Engineer: The binder covers a patch where helices meet an exposed strand on its target, a glycosyl transferase family protein from Pasteurellaceae. The sequence may be just one domain.

Target: MVTNYIISLISADIRRSHINKEFSSKNIKFEFFDAFQPLGKENIIENILPQLNKNTVLTVGEKGCLISHLLLWQKCIDEDMPYISILSNNF

Starting minibinder: MSLIILYKDEIVLEGESSSIAFLKLIIEFGVKFADRLIKKAEKKKDKKRLKKLKRFKKRLEKAKKDIKNL

Backbone model:
């Protein structure tokens, strides 16, 4: 079971390649989580957390990163994972 | 880079000082998310999931208190 997740845009090929190289050299098991992309997904966001559709302060990128964390926490709970480690690089 | 670990019934937060404001937001919205999941589990009368979700919310509330002191 993989318990380490790195939130990254699916299109971030160069960054993902660098992370793969670095983590493989250290024998760290991980998976990429495709960062949630909120544009055009208002119906999905409404089901996850309606307050985010109403929020006008957070950027699109910030909402994506935040939602990605919520979804990974839900995964940890749903799969009875002993823990989940989540890295993000959105700042 | 920011790191959030859910470990042994606790939430552990690590990050650069510039990331702490966003980590606080993640925790605050996390509590709202837990509340929503709890309401859904109550409607479905899913007692086992409800117990897990209430424990998750307790961890979020503790993390919220801990990060406030940073």
């Amino acid at each position: 079971m993989v318990t380490n997740y790195i939130i990254s845009l699916i299109s971030a090929d160069i960054r993902r390649s660098h992370i793969n190289k670095e983590f493989s050299s250290k024998n760290i098991k991980f998976e990429f989580f495709d960062a949630f992309q909120p544009l055009g997904k208002e119906n999905i966001i409404e089901n996850i957390l309606p307050q985010l559709n109403k929020n006008t302060v957070l950027t699109v990128g910030e909402k994506g990163c935040l939602i990605s964390h919520l979804l990974l926490w839900q995964k940890c709970i749903d799969e009875d994972m002993p823990y989940i480690s989540i890295l993000s690089n959105n700042f | 880079m920011s790191l959030i670990i859910l470990y042994k019934d606790e939430i552990v937060l690590e990050g650069e000082s510039s990331s702490i404001a966003f980590l606080k937001l993640i925790i605050e919205f996390g509590v709202k998310f837990a509340d929503r999941l709890i309401k859904k589990a109550e409607k479905k009368k899913d007692k086992k999931r409800l117990k897990k979700l209430k424990r998750f919310k307790k961890r979020l509330e503790k993390a919220k208190k801990d990060i406030k002191n940073l």

How does the binder sit there?

Analyst: Its first strand pairs with the target's Ile84 to Ser88. Its first helix covers a largely hydrophobic face that includes Leu66, Leu70 and Trp73, and its second helix lies over Trp73 and Ile77. Every structure here is computed, as is every verdict on whether binding rises, falls or holds.

Engineer: What do R36F and R49F do to the starting binder?

Analyst: Binder Arg36 hydrogen bonds to the backbone of target Glu46 and Asn47, while Arg49 forms a salt bridge with target Asp78. The variant ranks worse. The phenylalanines reach target Ile48 and Ile77 respectively, but that packing apparently fails to repay the lost polar interactions.

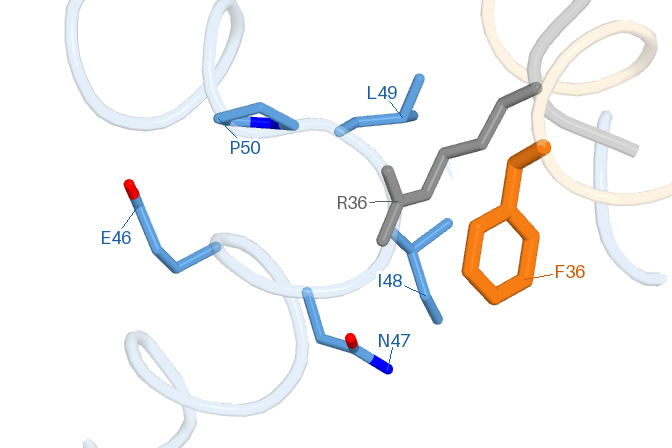
R36F near target Glu46, Asn47 and Ile48, with the old side chain gray, the new one orange and target residues blue. Here and below, any dashes link polar atoms that lie close in one sampled model; some don't hold up in repeat predictions, and the text doesn't count them.

Engineer: How about L3E, L25F and K32W?

Analyst: Leu3 rests on target Leu87, Leu25 grazes Leu58 and Leu66, and Lys32 lies against Gln51. This combination underperforms in silico. Glu3 adds a hydrogen bond to target Ser85, Phe25 meets Val57 and Leu58, and Trp32 stays on Gln51. A charge beside Leu87 may be costly, as may the backbone hydrogen bonds lost at target Glu46 and Asn47.

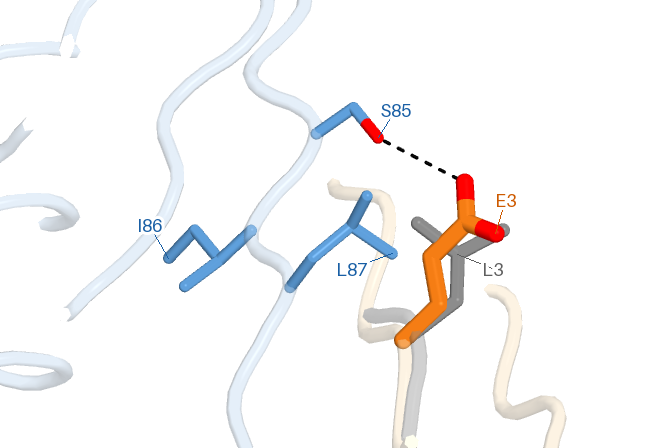
L3E beside target Ser85, Ile86 and Leu87.

Engineer: And S2D with K8E and G30A?

Analyst: Ser2 pairs through its backbone with target Ser88, Lys8 brushes Pro82, and Gly30 sits at the fringe of Leu70 and Trp73. Predicted binding is essentially unchanged, so the starting design stays. Asp2 keeps the pairing, Glu8 remains peripheral, and Ala30 meets target Trp73 as binder Leu60 loses it, perhaps an even trade.

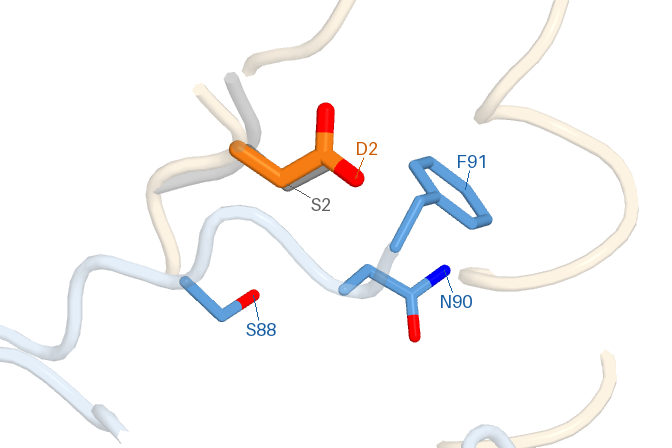
S2D with target Ser88, Asn90 and Phe91.

Engineer: What happens with F22V and F56Y?

Analyst: Phe22 spreads across target Glu62, Cys65, Leu66 and Phe91, and Phe56 covers Trp73 and Ile77. The pair ranks far worse. Tyr56 keeps the same partners, whereas Val22 retains only Phe91. Valine is probably too short to reach the target helix, though the tyrosine hydroxyl could share the blame.

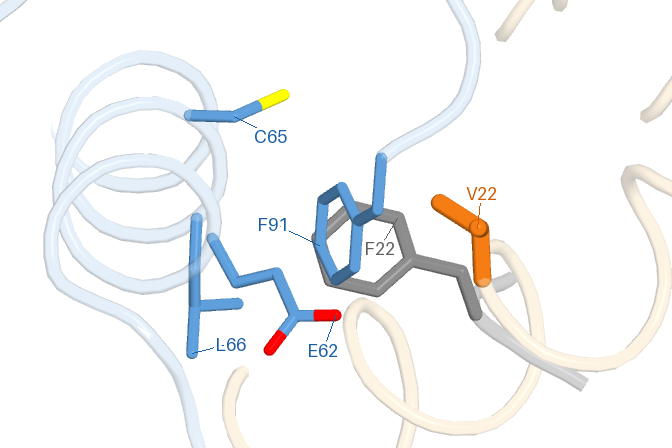
F22V with target Glu62, Cys65, Leu66 and Phe91.

Engineer: Along the strand and into the loop, what about I5F, L6K and Y7L?

Analyst: Ile5 contacts target Ser85 and Tyr7 contacts Tyr83. Between them, Leu6 sits against Cys76 and pairs with the backbone of Ile84. Predicted binding is reduced. Lys6 turns to target Tyr83 and loses both original interactions, while Phe5 and Leu7 only skim the surface. A charge in place of the leucine may loosen this end of the strand.

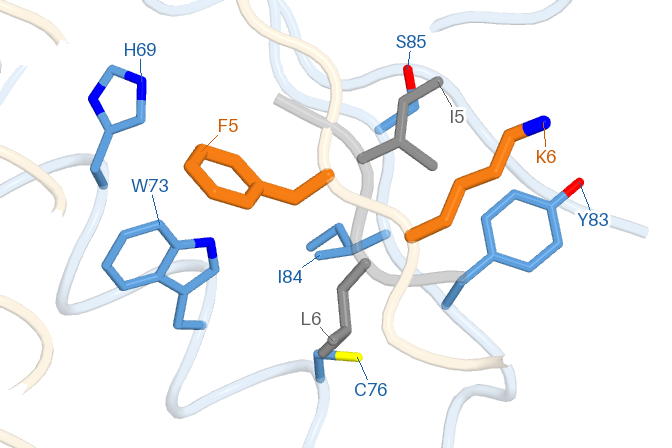
L6K and I5F near target Cys76, Tyr83, Ile84 and Ser85.

Engineer: What comes of I4V, I26L and R36Y?

Analyst: Ile4 and Ile26 both contact target His69 and Trp73, and Ile4 also pairs with Ile86. Arg36 has its hydrogen bonds to the Glu46 and Asn47 backbone. This variant outperforms the start in silico and becomes the running best, with all three substitutions carried forward. Val4 keeps His69 and the pairing, Leu26 adds target Leu70, and Tyr36 lies against Asn47 and Ile48. Binder Leu6 also gains target Trp73 and Ile84. The hydrophobic side chains may fit together better, but no single substitution can take the credit.

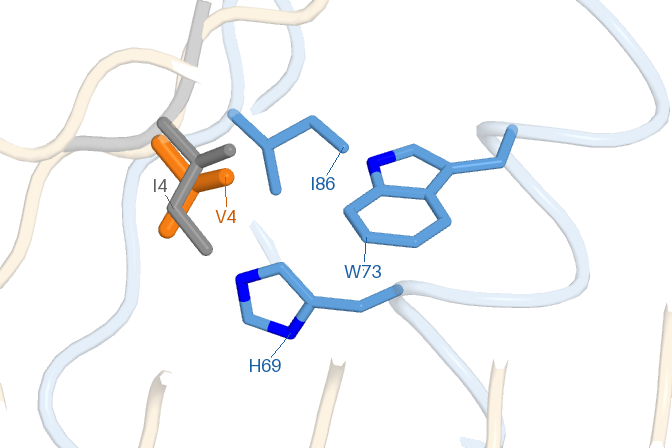
I4V with target His69, Trp73 and Ile86.

Engineer: On that background, how do K32F, L53A and F56L fare?

Analyst: Lys32 touches target Gln51, Leu53 touches Ile77, and Phe56 spans Trp73 and Ile77. The result ranks worse than the running best. Phe32 stays on Gln51, Ala53 has no lasting contact, and Leu56 holds only Trp73. Shrinking both second-helix residues together probably leaves target Ile77 poorly covered.

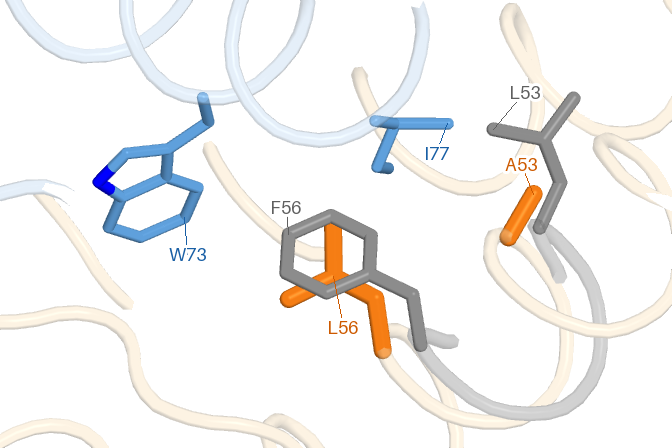
F56L and L53A near target Trp73 and Ile77.

Engineer: What about S2M and S19D?

Analyst: Ser2 has its backbone pairing with target Ser88, and Ser19 has no consistent partner. Predicted binding is improved, and both substitutions join the running best. Met2 preserves the pairing and lies against target Asn90, to which Asp19 forms a hydrogen bond. Binder Val4, Phe22 and Leu26 also pick up target Trp73, Glu62 and Leu66 respectively. Engaging the Asn90 loop plausibly steadies this edge, though either substitution could be responsible.

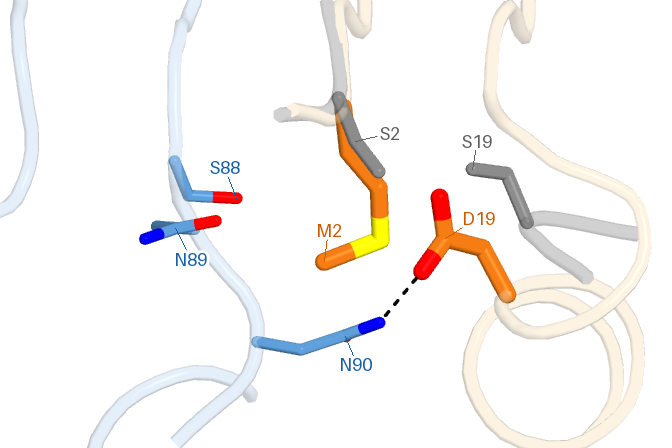
S2M and S19D near target Ser88, Asn89 and Asn90.

Engineer: Take Y7I, L25V and F33W.

Analyst: Tyr7 leans on target Tyr83, Leu25 on Leu58, and Phe33 on Ile48, Leu70 and Gln74. The variant underperforms in silico by a wide margin. Ile7 and Val25 keep their partners, while Trp33 gains target Trp73 and gives up Ile48. The larger ring may fit badly between the target helices, although the two smaller side chains could also contribute.

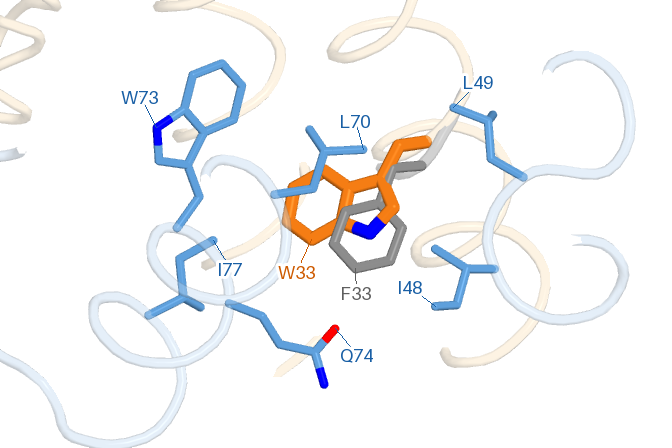
F33W among target Ile48, Leu70, Trp73 and Gln74.

Engineer: And I5T together with K32D?

Analyst: Ile5 lies on target Ser85, and Lys32 now only grazes Leu49. The ranking is about level, so neither is kept. Thr5 preserves the contact and adds a hydrogen bond to Ser85, while Asp32 stays marginal. Threonine is branched like isoleucine, which likely lets it suit a strand position facing a polar neighbor.

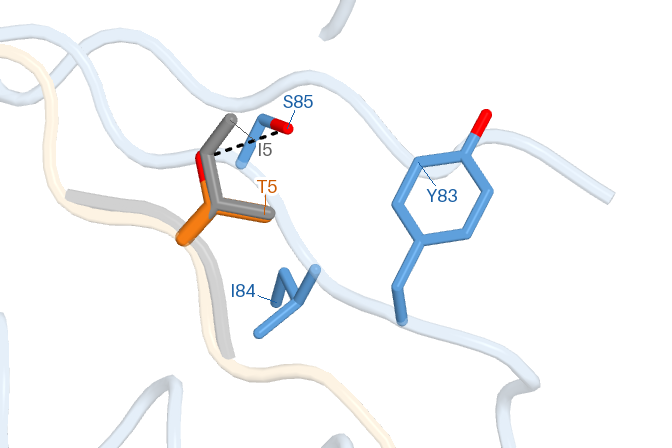
I5T beside target Tyr83, Ile84 and Ser85.

Engineer: Where do K8F, G30D and L60F lead?

Analyst: Lys8 is at the edge of target Pro82, Gly30 is loosely near Leu70 and Trp73, and Leu60 contacts Trp73. Predicted binding is sharply reduced. Phe8 gains packing and a backbone hydrogen bond with Pro82, Asp30 hydrogen bonds to Trp73, and Phe60 stays on that ring. However, binder Leu53 loses target Ile77 and Phe56 loses Trp73. A partly buried charge or extra bulk may disturb the second helix enough to outweigh the new bonds.

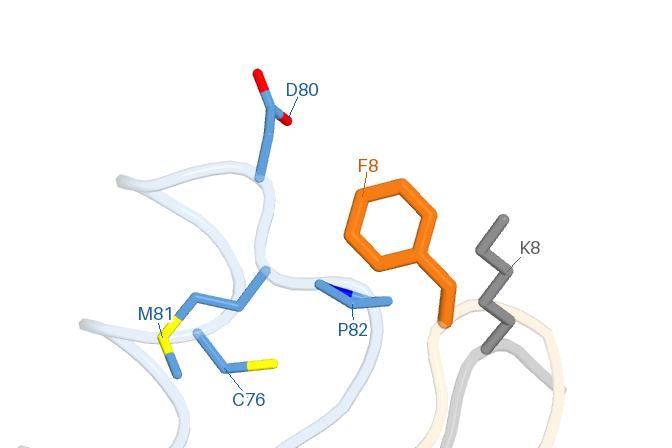
K8F near target Cys76, Asp80, Met81 and Pro82.

Engineer: What is the effect of L3Y and F33M?

Analyst: Leu3 sits on target Leu87, and Phe33 bridges Ile48, Leu70 and Gln74. This ranks much worse. Tyr3 keeps Leu87, but Met33 holds only Leu70, and binder Asp19 loses its hydrogen bond to target Asn90. Both replacements for Phe33 lose Ile48, suggesting that the phenyl ring's shape matters, although neither appears alone.

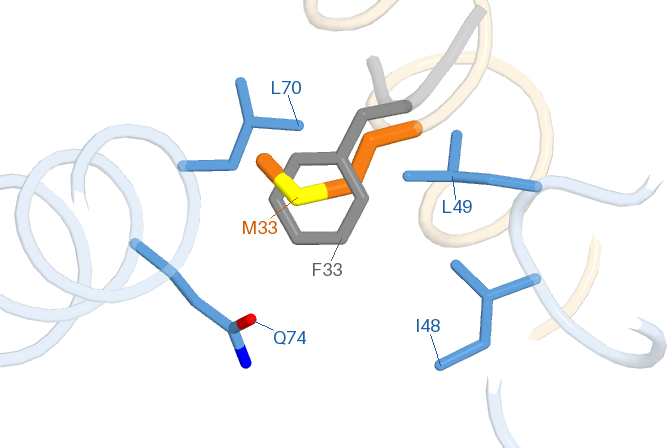
F33M among target Ile48, Leu49, Leu70 and Gln74.

Engineer: Consider K8R, L26A and L60D.

Analyst: Lys8 skims target Pro82, Leu26 nestles against Leu66, His69 and Trp73, and Leu60 also meets Trp73. The variant falls far below the running best in silico. Arg8 remains peripheral, Ala26 reaches only Trp73, and Asp60 puts a carboxylate against that aromatic ring. A cavity at the center and a charge on a hydrophobic surface are both plausible costs.

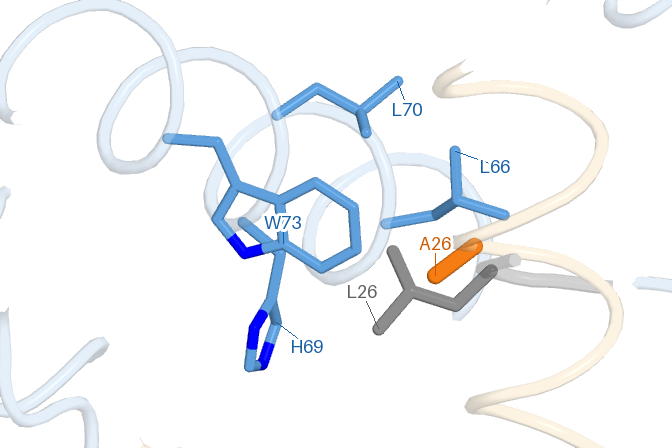
L26A with target Leu66, His69, Leu70 and Trp73.

Engineer: How does K8P do alongside F56L?

Analyst: Lys8 has just its faint contact with target Pro82, whereas Phe56 covers Trp73 and Ile77. Predicted binding is about the same, and the running best stands. Pro8 stays marginal, and Leu56 has no steady hold on the target. The contacts don't explain why that loss is tolerated, though binder Leu53 is retained here, unlike in the earlier F56L variant.

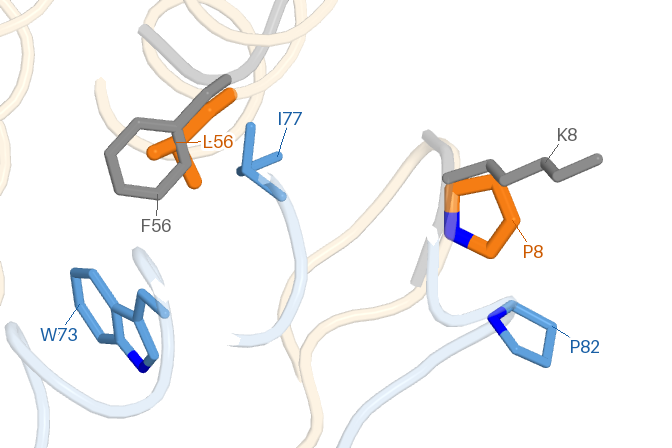
F56L and K8P with target Trp73, Ile77 and Pro82.

Engineer: What about I5T, F22L and L53E?

Analyst: Ile5 meets target Ser85, Phe22 meets Glu62, Cys65 and Leu66, and Leu53 meets Ile77. The variant ranks about even and is not carried forward. Thr5 again hydrogen bonds to Ser85, Leu22 keeps Glu62 and Leu66, and Glu53 trades Ile77 for a hydrogen bond to target Gln74. Leucine seems to supply the reach that valine lacks at binder position 22.

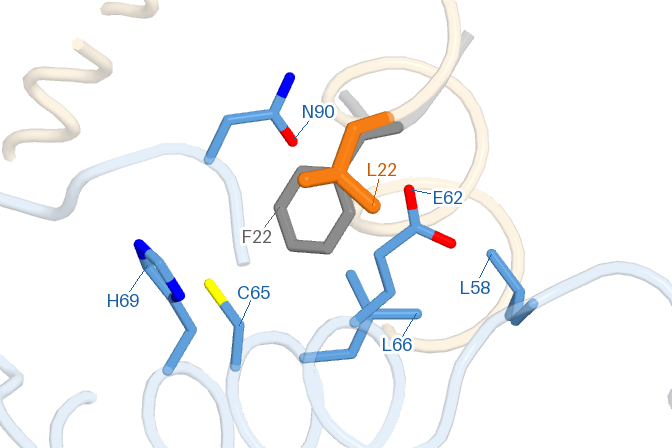
F22L near target Glu62, Cys65 and Leu66.

Engineer: And V4I, F29I and K52V?

Analyst: Val4 touches target His69 and Trp73 and pairs with Ile86. Phe29 fits among Leu49, Gln51, Leu52 and Leu66, while Lys52 lies along Ile77 and forms a salt bridge with Asp80. The set underperforms in silico. Ile4 keeps the pairing and His69, Ile29 leaves the ring's partners for target Leu70, and Val52 loses the salt bridge. The vacated pocket and missing charge pair are likely costs, so this says little about isoleucine versus valine on the strand.

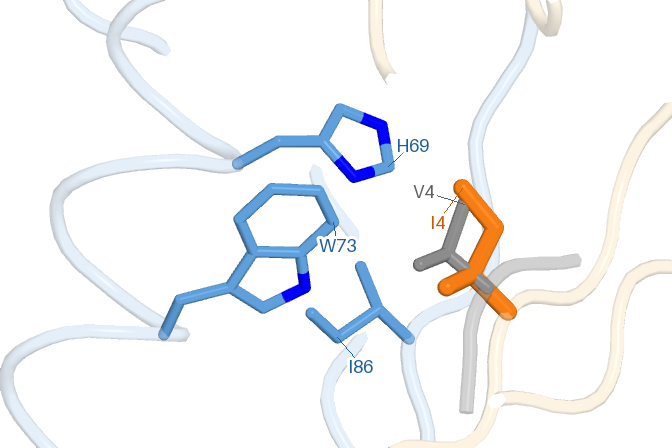
V4I with target His69, Trp73 and Ile86.

Engineer: What if G30A and F56L come together?

Analyst: Gly30 hardly reaches target Leu70 and Trp73, and Phe56 lies over Trp73 and Ile77. Predicted binding is reduced. Ala30 contacts Trp73 and Leu56 keeps only Ile77. Binder Leu26, Phe29 and Phe33 lose target Trp73, Leu49 and Ile48 respectively, so the added methyl may nudge the first helix. Each substitution also appears in a neutral variant, so the combination or the background may matter.

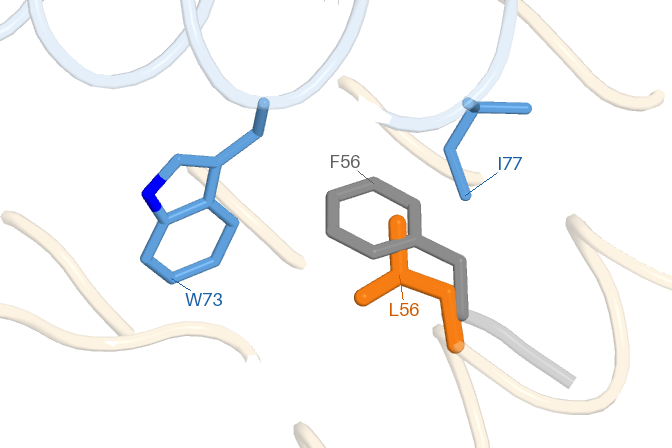
F56L beside target Trp73 and Ile77.

Engineer: How do Y7K and L60M compare?

Analyst: Tyr7 rests against target Tyr83 and Leu60 against Trp73. Predicted binding holds steady, leaving the running best in place. Lys7 largely lets go of Tyr83, while Met60 maintains the Trp73 contact. The loop contact appears dispensable, and flexible, nonpolar methionine seems a fair stand-in for leucine.

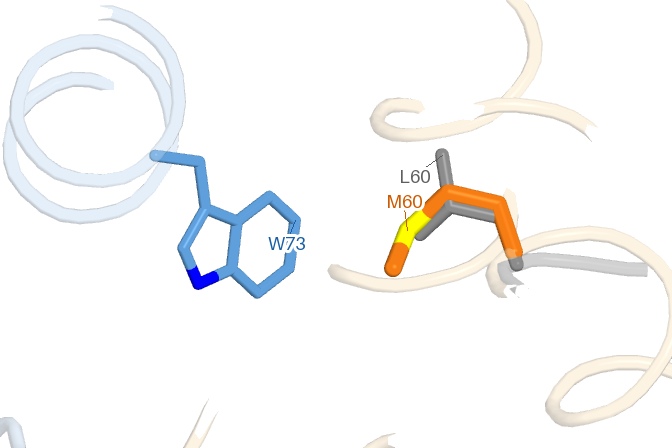
L60M against target Trp73.

Engineer: Which design is best overall?

Analyst: The one carrying S2M, I4V, S19D, I26L and R36Y. It ranks far better than the start, and its interface is predicted with confidence.

Final design: MMLVILYKDEIVLEGESSDIAFLKLLIEFGVKFADYLIKKAEKKKDKKRLKKLKRFKKRLEKAKKDIKNL

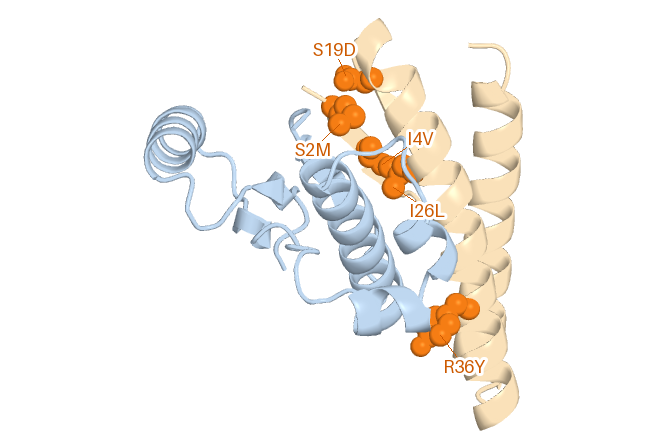
The whole final complex, with the target pale blue, the binder pale orange and side chains that differ from the start as orange spheres.

Engineer: So what does this target want from a binder?

Analyst: The predictions favor a strand paired through binder positions 2, 4 and 6 with target Ser88, Ile86 and Ile84, with compact hydrophobic side chains at 4 and 6. On the first helix, they favor phenylalanine or leucine at 22, leucine at 26, and phenylalanine at 29 and 33, covering the target face from Ile48 to Gln74. Binder Met2 and Asp19 at target Asn90, and Tyr36 at Ile48, round out the best predicted arrangement.

On the second helix, they favor nonpolar cover for target Trp73 and Ile77, including leucine or methionine at 60, with Arg49 and Lys52 facing target Asp78 and Asp80. Binder positions 5, 7, 8 and 32 tolerate some variation.

Since substitutions come in groups, the warnings are inferences. The predictions argue against short side chains at binder positions 22 and 26, reshaping the rings at 29 and 33, shrinking 53 and 56 together, and putting charges at 6, 30 or 60, beside the hydrophobic patch around target Trp73.